The Imm33 domain-containing immunity protein from Oceanospirillales posed a problem of mixed chemistry. At the site in question, strands and a helix displayed hydrophobic side chains among charged ones, bordered by polar, largely acidic loops. A binder had to cover the greasy surface without leaving the polar groups beside it cut off from both water and hydrogen-bond partners.

Target sequence: MMNSGVEQAQGHLCLASSLILNERPLPIRFFYKEDPQHANDTGFRFYSGQETDEFLMEENAACVAPLDCMERLDPSIRELVQRSEVGSVWERLPDSNDWVPVYDYQIPD

Starting nanobody (VHH): QLQLVESGGGLVQAGGSMRLSCAASRNVSFAYTGWHRQAPGKQRELVAKIVFGRPLYADSVKGRFTISRDNTKNTVYLQMNSLKVEDTAVYYCAAWDWDEQELYWGQGTQVTVSS

Folding the sequences together gives this model.
Amino acid sequence: MMNSGVEQAQGHLCLASSLILNERPLPIRFFYKEDPQHANDTGFRFYSGQETDEFLMEENAACVAPLDCMERLDPSIRELVQRSEVGSVWERLPDSNDWVPVYDYQIPD
Amino acid sequence: QLQLVESGGGLVQAGGSMRLSCAASRNVSFAYTGWHRQAPGKQRELVAKIVFGRPLYADSVKGRFTISRDNTKNTVYLQMNSLKVEDTAVYYCAAWDWDEQELYWGQGTQVTVSS
């Protein structure tokens, strides 16, 4: 917990499925935070929930994007992003926009 | 500026094994990475990638090739087992650099599988 308002520098980039960032974007329905890979990496990874293995094999399946861009696309994630620690996993319920934590997902190494 | 250096290629008999390595010329971390190959007269094709922490494989190599990553060395590997003549190609690694936010390609390493 940061004290007296002093914060360490954090990354500003994330990985996102291109299904969220293409010309006809799907909504964000699943994301998690893993250990950042680099000083610029926030550790956040965002998905639409419709990514098949065949899609992920495509050259442009993943995009590096600013985290602020994702928060502008879907403001409902802002509070969750602020609350997330490494290991946090969130999904949207099928028939609502409510986010719920996921406890049985193993974040890939 | 950033260079990816492949190594480990060469001549191998069908049925044999070979391990390719791809290392950055300086300390960097990759957002995602993959191995591609180009046989003579053919288009370059994706062989294996790690994306969102998940290893994924072209159908032609599933069960025979394994991609892995050593984050402490910023190096990615392709373990190739049960090699076939059809696997003969120049193998390239590609990686996305967090700092420069660009896709980089290695120079390639020749793998030749003899019958």

Every structure here, and every change in binding, was a computational estimate rather than a measurement. Numbering runs sequentially along each chain, without an antibody scheme.

In the starting model, the binder's F52 in CDR2 lay among target L15, A16, S17, R45, Y47, L56 and A62. Its W98 in CDR3 met target L13, L15, Q37, H38, D41 and V64. Each mutant was built from, and compared with, the best design so far, called the incumbent.

## Mutant 1

With W96S/W98L/L103Y introduced, predicted affinity fell sharply. Among these CDR3 residues, W96 had rested on target V64, W98 had spanned strand and loop while hydrogen-bonding to target Q37, and L103 had only grazed target E59. The mutant could not be placed reliably. Losing both large indole rings was a plausible cause, although their effects could not be separated.

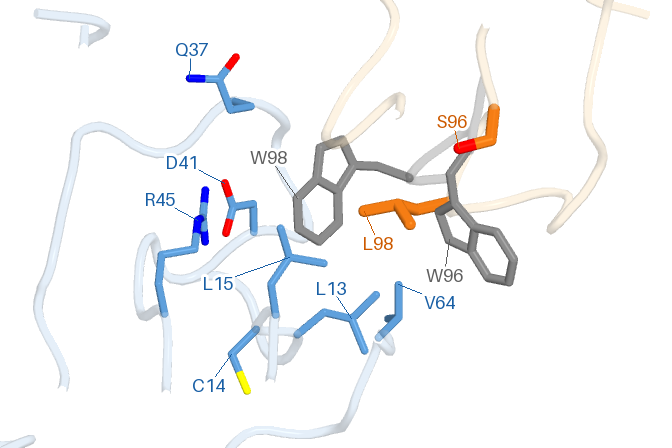
W98L and W96S near target L13, L15, Q37 and V64, with old side chains gray, new ones orange and target residues blue. Throughout, dashed lines are the polar contacts of just the one model drawn; the text goes by what most predictions agree on, which may be fewer bonds.

## Mutant 2

The binder with Y32I/L56M was a stronger predicted hit and became the incumbent. In CDR1, I32 kept the tyrosine's contacts with target L15 and A62, while M56 in CDR2 still lay against target D53, L56 and M57. A compact aliphatic group may have suited the leucine and alanine better than a phenol did, but the unchanged partners left the gain unexplained.

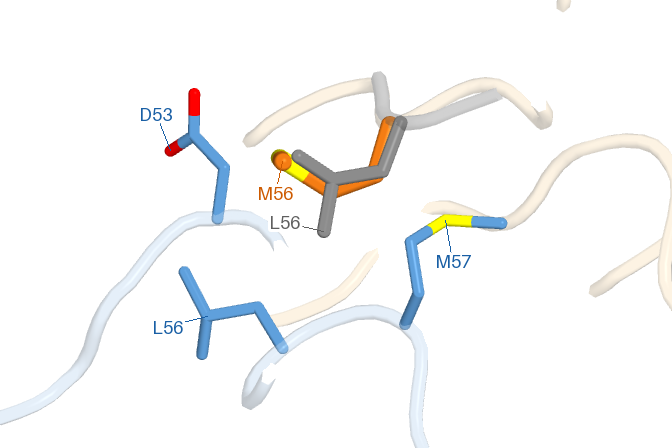
L56M beside target D53, L56 and M57.

## Mutant 3

When F30V/F52R was put into the binder, modelled affinity dropped steeply. F30 in CDR1 had merely brushed target Q37, whereas F52 had been surrounded by target side chains. No dependable complex emerged. Arginine probably fitted poorly in a largely hydrophobic spot that already bordered the positive charge of target R45.

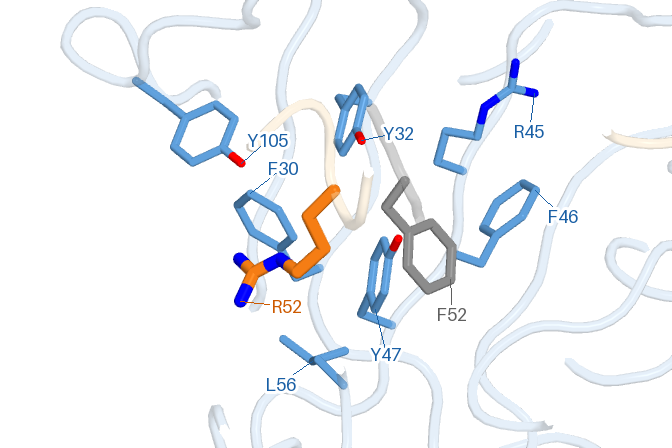
F52R among target R45, F46, Y47 and L56.

## Mutant 4

Taken together, A31Y/Y57W/D99S appeared to disfavor predicted binding strongly. A31 in CDR1 had lightly touched target L15, Q37 and V64, Y57 in CDR2 had skimmed target M57, and D99 in CDR3 had hydrogen-bonded to target H38 and N40. With the new arrangement uncertain, crowding by larger rings and loss of the carboxylate both remained possible explanations.

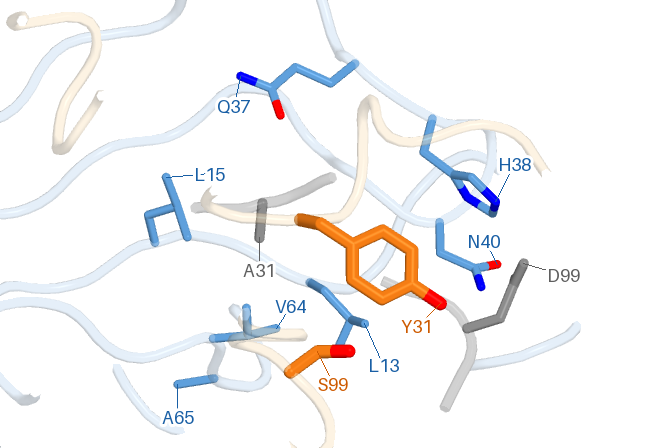
D99S and A31Y, overlaid on the incumbent's pose, near target L15, Q37, H38 and N40.

## Mutant 5

Computed binding by the S29M/D99E variant trailed that of the incumbent. In CDR1, S29 had leaned on target H38, but methionine only grazed target Q37. E99 touched target H38 without the aspartate's hydrogen bonds, and the binder's W98 lost contact with target L15. Since the charge at position 99 was preserved, side-chain length may have mattered there.

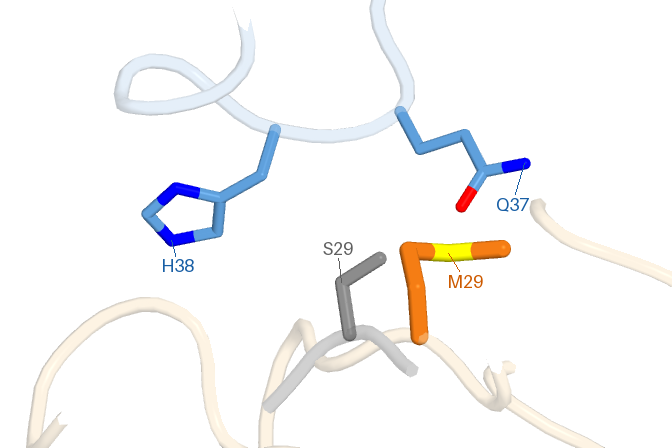
S29M beside target Q37 and H38.

## Mutant 6

Engineered into the incumbent, A31D/G53N/D99P greatly loosened predicted binding. No trustworthy pose was found. Proline could not reproduce D99's hydrogen bonds, and D31 brought charge to a position near target L15 and V64. G53 in CDR2 had scarcely reached target P108, but glycine may have allowed a backbone shape that the loop needed.

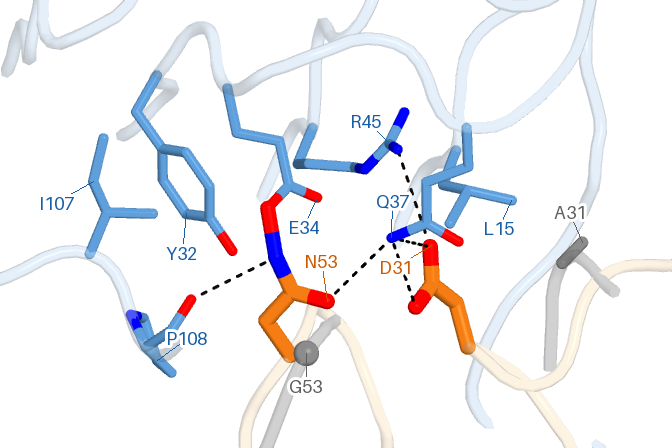
G53N and A31D with target L15, Q37, R45 and P108.

## Mutant 7

With I32R/G53S introduced, expected affinity fell a long way. I32 had covered target L15 and A62, neither of which could compensate a buried charge, and the CDR2 glycine was again replaced. Either substitution might have been responsible, as the model gave no reliable new contacts.

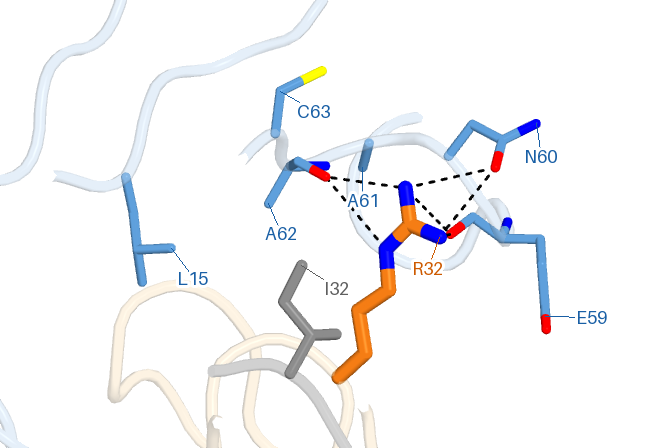
I32R near target L15, E59 and A62.

## Mutant 8

The binder with W98Y/D99F was a much weaker predicted hit than the incumbent. Its position on the target was unresolved. Tyrosine offered less surface than the indole that had stretched from target L13 to H38, and phenylalanine had no polar group for target H38 and N40. Aromatic character alone seemed insufficient for this part of CDR3.

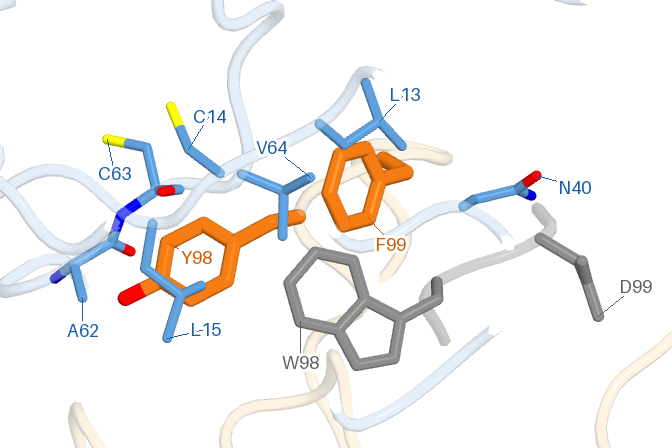
W98Y and D99F, overlaid on the incumbent's pose, near target L13, L15, N40 and V64.

## Mutant 9

When M56L/W96T was put into the binder, predicted affinity rose, making this the incumbent. The restored leucine kept the same partners, target D53, L56 and M57. T96 hardly reached target V64, on which the tryptophan had rested, but the binder's Q101 now met that valine, and W98 gained contact with target R45. Removing bulk may have let the rest of CDR3 settle closer, although the reversion could also have contributed. Y32I/W96T was carried forward.

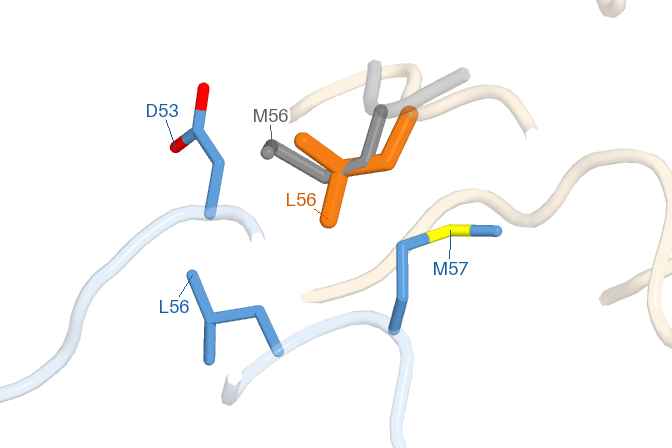
M56L against target D53, L56 and M57.

## Mutant 10

As a set, S29N/A31I/P55T appeared to disfavor binding in the model. N29 kept the hydrogen bond to the target's Q37 backbone, and position 55 in CDR2 had no stable partner before or after. The larger I31 engaged target L15 and V64, but the binder's I32, K49 and W98 lost contact with target L15, M57 and C14, respectively. New packing seemed to come at the expense of existing packing.

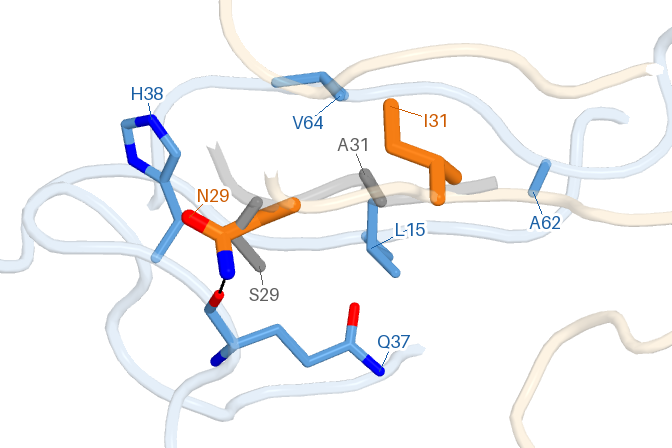
S29N and A31I near target L15, Q37, H38 and V64.

## Mutant 11

Predicted binding by the S29N/F30Y/A31I variant lagged behind the incumbent's. Y30, like the phenylalanine, only brushed target Q37, and N29 retained the backbone hydrogen bond. Once more I31 reached target L15 while I32 lost it, suggesting that these neighbors competed for one surface. The binder's K49 gained a hydrogen bond to the target's M57 backbone, but W98 and Q101 lost packing against target Q37 and L13, respectively.

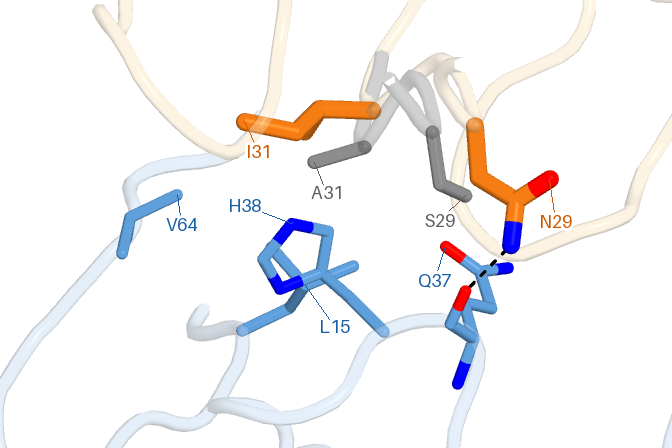
S29N and A31I with target L15, Q37, H38 and V64.

## Mutant 12

Built into the incumbent, S29N/I32G loosened modelled binding. N29 held on to target Q37 and H38, but glycine had no side chain to cover target L15 and A62. Although the binder's V51 picked up target L56, W98 and D99 lost their hydrogen bonds to target Q37 and H38. A gap at position 32 may therefore have unsettled CDR3 too.

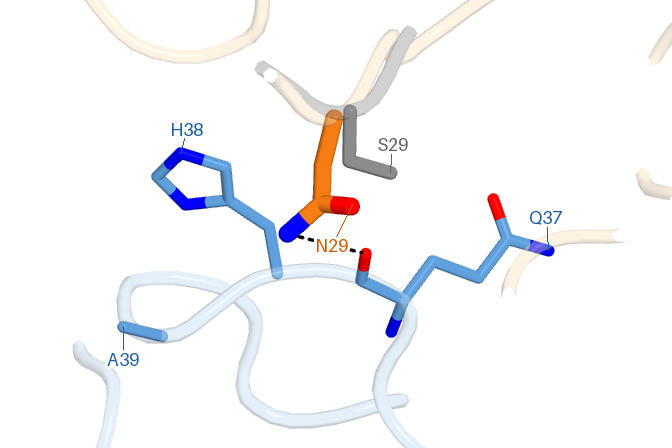
S29N beside target Q37, H38 and A39.

## Mutant 13

With F30N/W98E introduced, computed affinity plunged. F30 had been peripheral, but W98 had spread over target L13, C14, L15, V64 and nearby polar residues. No convincing pose remained. Glutamate probably could not replace that broad surface, and it may have been repelled by target D41.

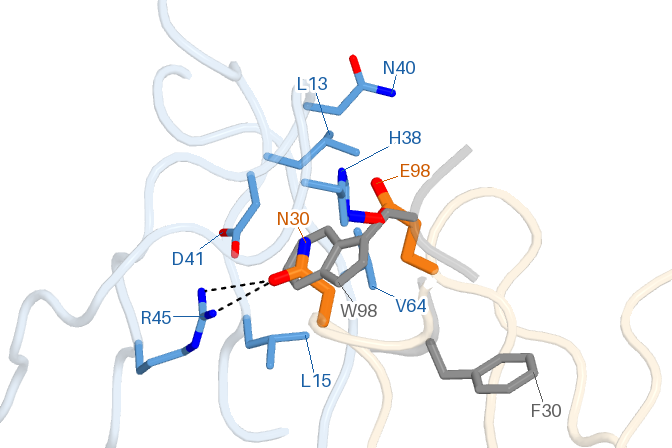
W98E and F30N with target L13, L15, D41 and R45.

## Mutant 14

The binder with F52D/Y57M/D99R was a far weaker predicted hit. It could not be positioned with confidence. Y57 had made little contact, so the likelier causes were a carboxylate replacing the ring beside target L15 and Y47, and a long cation replacing the hydrogen-bond partner of target H38.

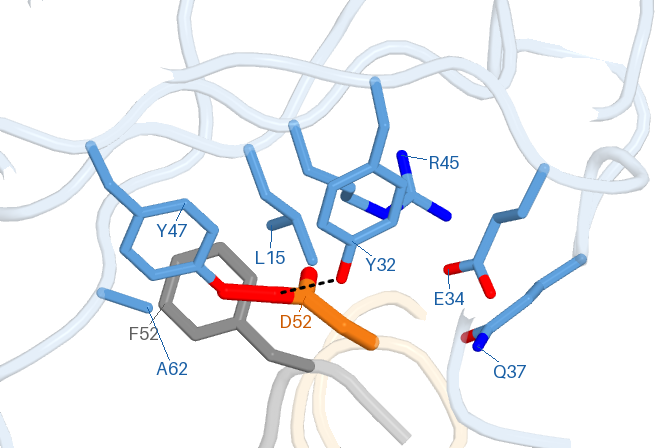
F52D among target L15, R45, Y47 and A62.

## Mutant 15

When F52Y/R54I/A58S was put into CDR2, predicted affinity rose, and all three substitutions passed into the new incumbent. Y52 kept much of the phenylalanine's packing and added hydrogen bonds to the backbone of target S17 and F46. I54 gave up a salt bridge with target D53 but stayed against target P108, while position 58 still only skimmed target M57. A hydroxyl satisfying backbone groups beside a hydrophobic patch was an attractive explanation, though F52Y was not tested alone.

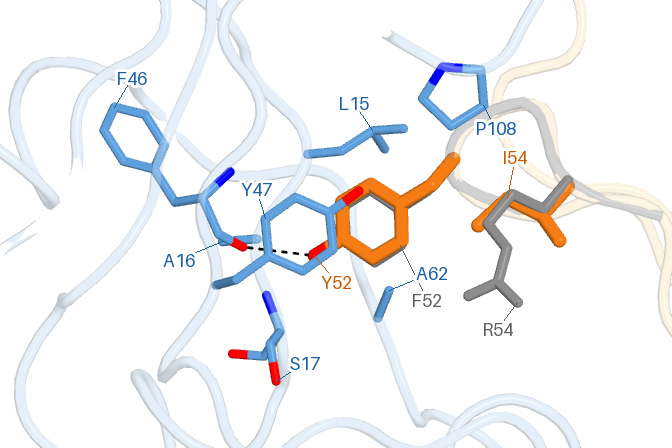
F52Y and R54I with target S17, F46, Y47 and P108.

## Mutant 16

Taken together, T33S/Y52F/I54R appeared to disfavor predicted binding. Position 33 in CDR1 made no lasting contact in either form. R54 recovered its salt bridge with target D53, while F52 lacked the hydrogen bonds to target S17 and F46. Those bonds may have been worth more than the ion pair, although an indirect effect of T33S remained possible.

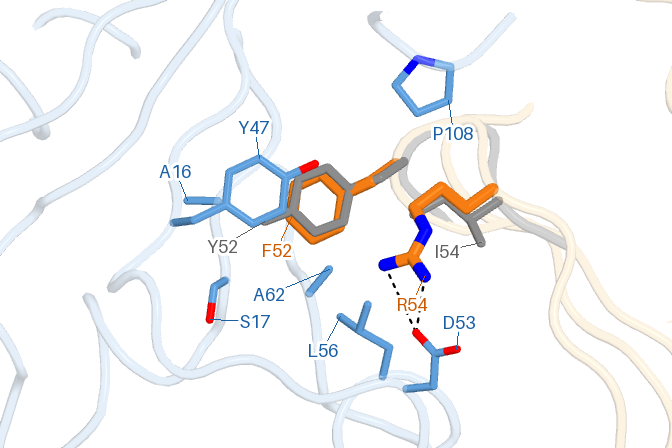
Y52F and I54R near target S17, Y47, D53 and P108.

## Mutant 17

Modelled binding by the L56Y/Y57A variant fell far short of the incumbent's. The binder's Y56 still met target D53 and L56 but lost target M57, which position 57 continued to graze. These modest changes did not fully explain so large a drop. A flat ring may have fitted the helix poorly, or Y57 may have supported the shape of CDR2.

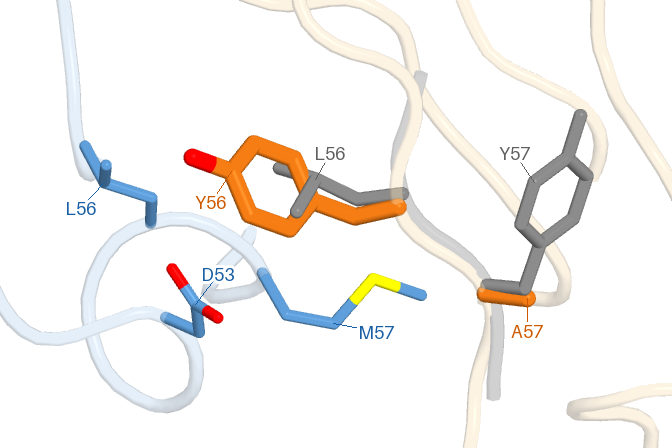
L56Y and Y57A beside target D53, L56 and M57.

## Mutant 18

Engineered into the incumbent, I32G/Y52F/I54R severely loosened predicted binding. The salt bridge to target D53 returned, but the hydrogen bonds to target S17 and F46 vanished, as did position 32's contacts with target L15 and A62. The same CDR2 reversions had cost less alongside T33S, which pointed to a contribution from the I32 side chain.

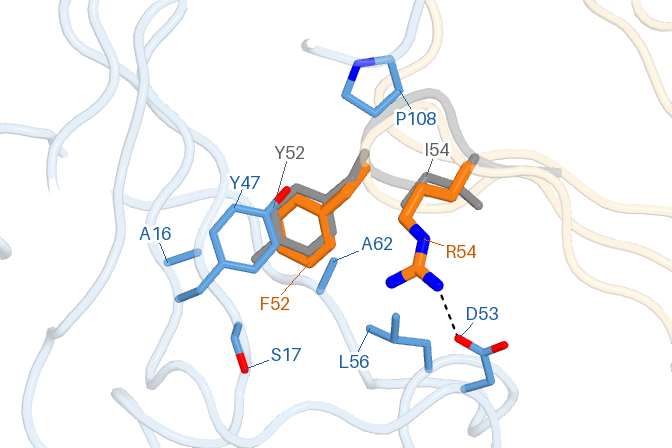
Y52F and I54R with target S17, D53, A62 and P108.

## Mutant 19

With L56G/S58A introduced, expected affinity fell. The binder's L56 had rested against target D53, L56 and M57, whereas glycine retained only a faint touch on the methionine. Position 58 stayed marginal, so lost coverage of the helix was the likelier cause.

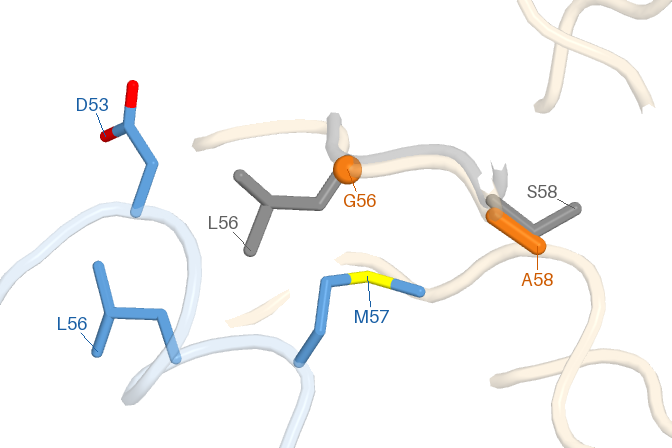
L56G and S58A beside target D53, L56 and M57.

## What the predictions favored

The best design overall was mutant 15, which carried Y32I/F52Y/R54I/A58S/W96T and was predicted to bind far better than the starting nanobody.

Final sequence: QLQLVESGGGLVQAGGSMRLSCAASRNVSFAITGWHRQAPGKQRELVAKIVYGIPLYSDSVKGRFTISRDNTKNTVYLQMNSLKVEDTAVYYCAATDWDEQELYWGQGTQVTVSS

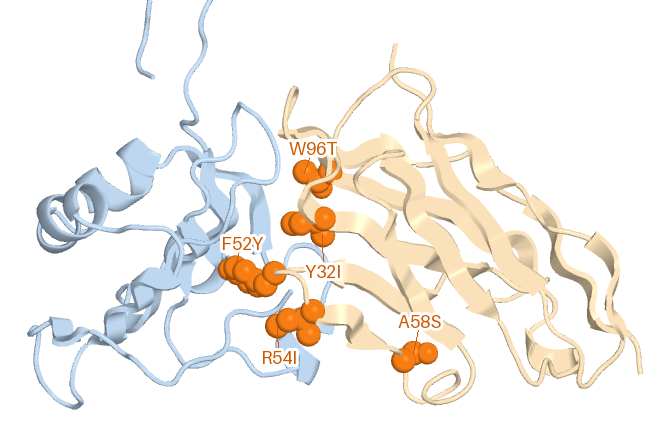
The final complex, with the target pale blue, the binder pale orange and side chains that differ from the start as orange spheres.

The confidently modelled interface centered on two binder aromatics. The predictions favored tyrosine at 52, with its ring against target L15 and Y47 and its hydroxyl available to the backbone, and tryptophan at 98, bridging strand and loop. Around these they favored medium aliphatic side chains: isoleucine at 32 for target L15 and A62, and leucine or methionine at 56 for the helix. The binder's S29, K49 and D99 supplied hydrogen bonds. Threonine at 96 and isoleucine at 54 belonged to improved designs, so neither the large ring nor the salt bridge they replaced seemed necessary.

The predictions disfavored mutants that put charge at binder positions 32, 52 or 98, replaced W98, D99 or G53, enlarged S29 or A31, cut positions 32 or 56 to glycine, or paired a ring at 56 with alanine at 57. Because the substitutions always came in groups, each preference remained an inference. Overall, the models favored hydrophobic side chains sized to the surface, with polar groups placed where the target offered a partner.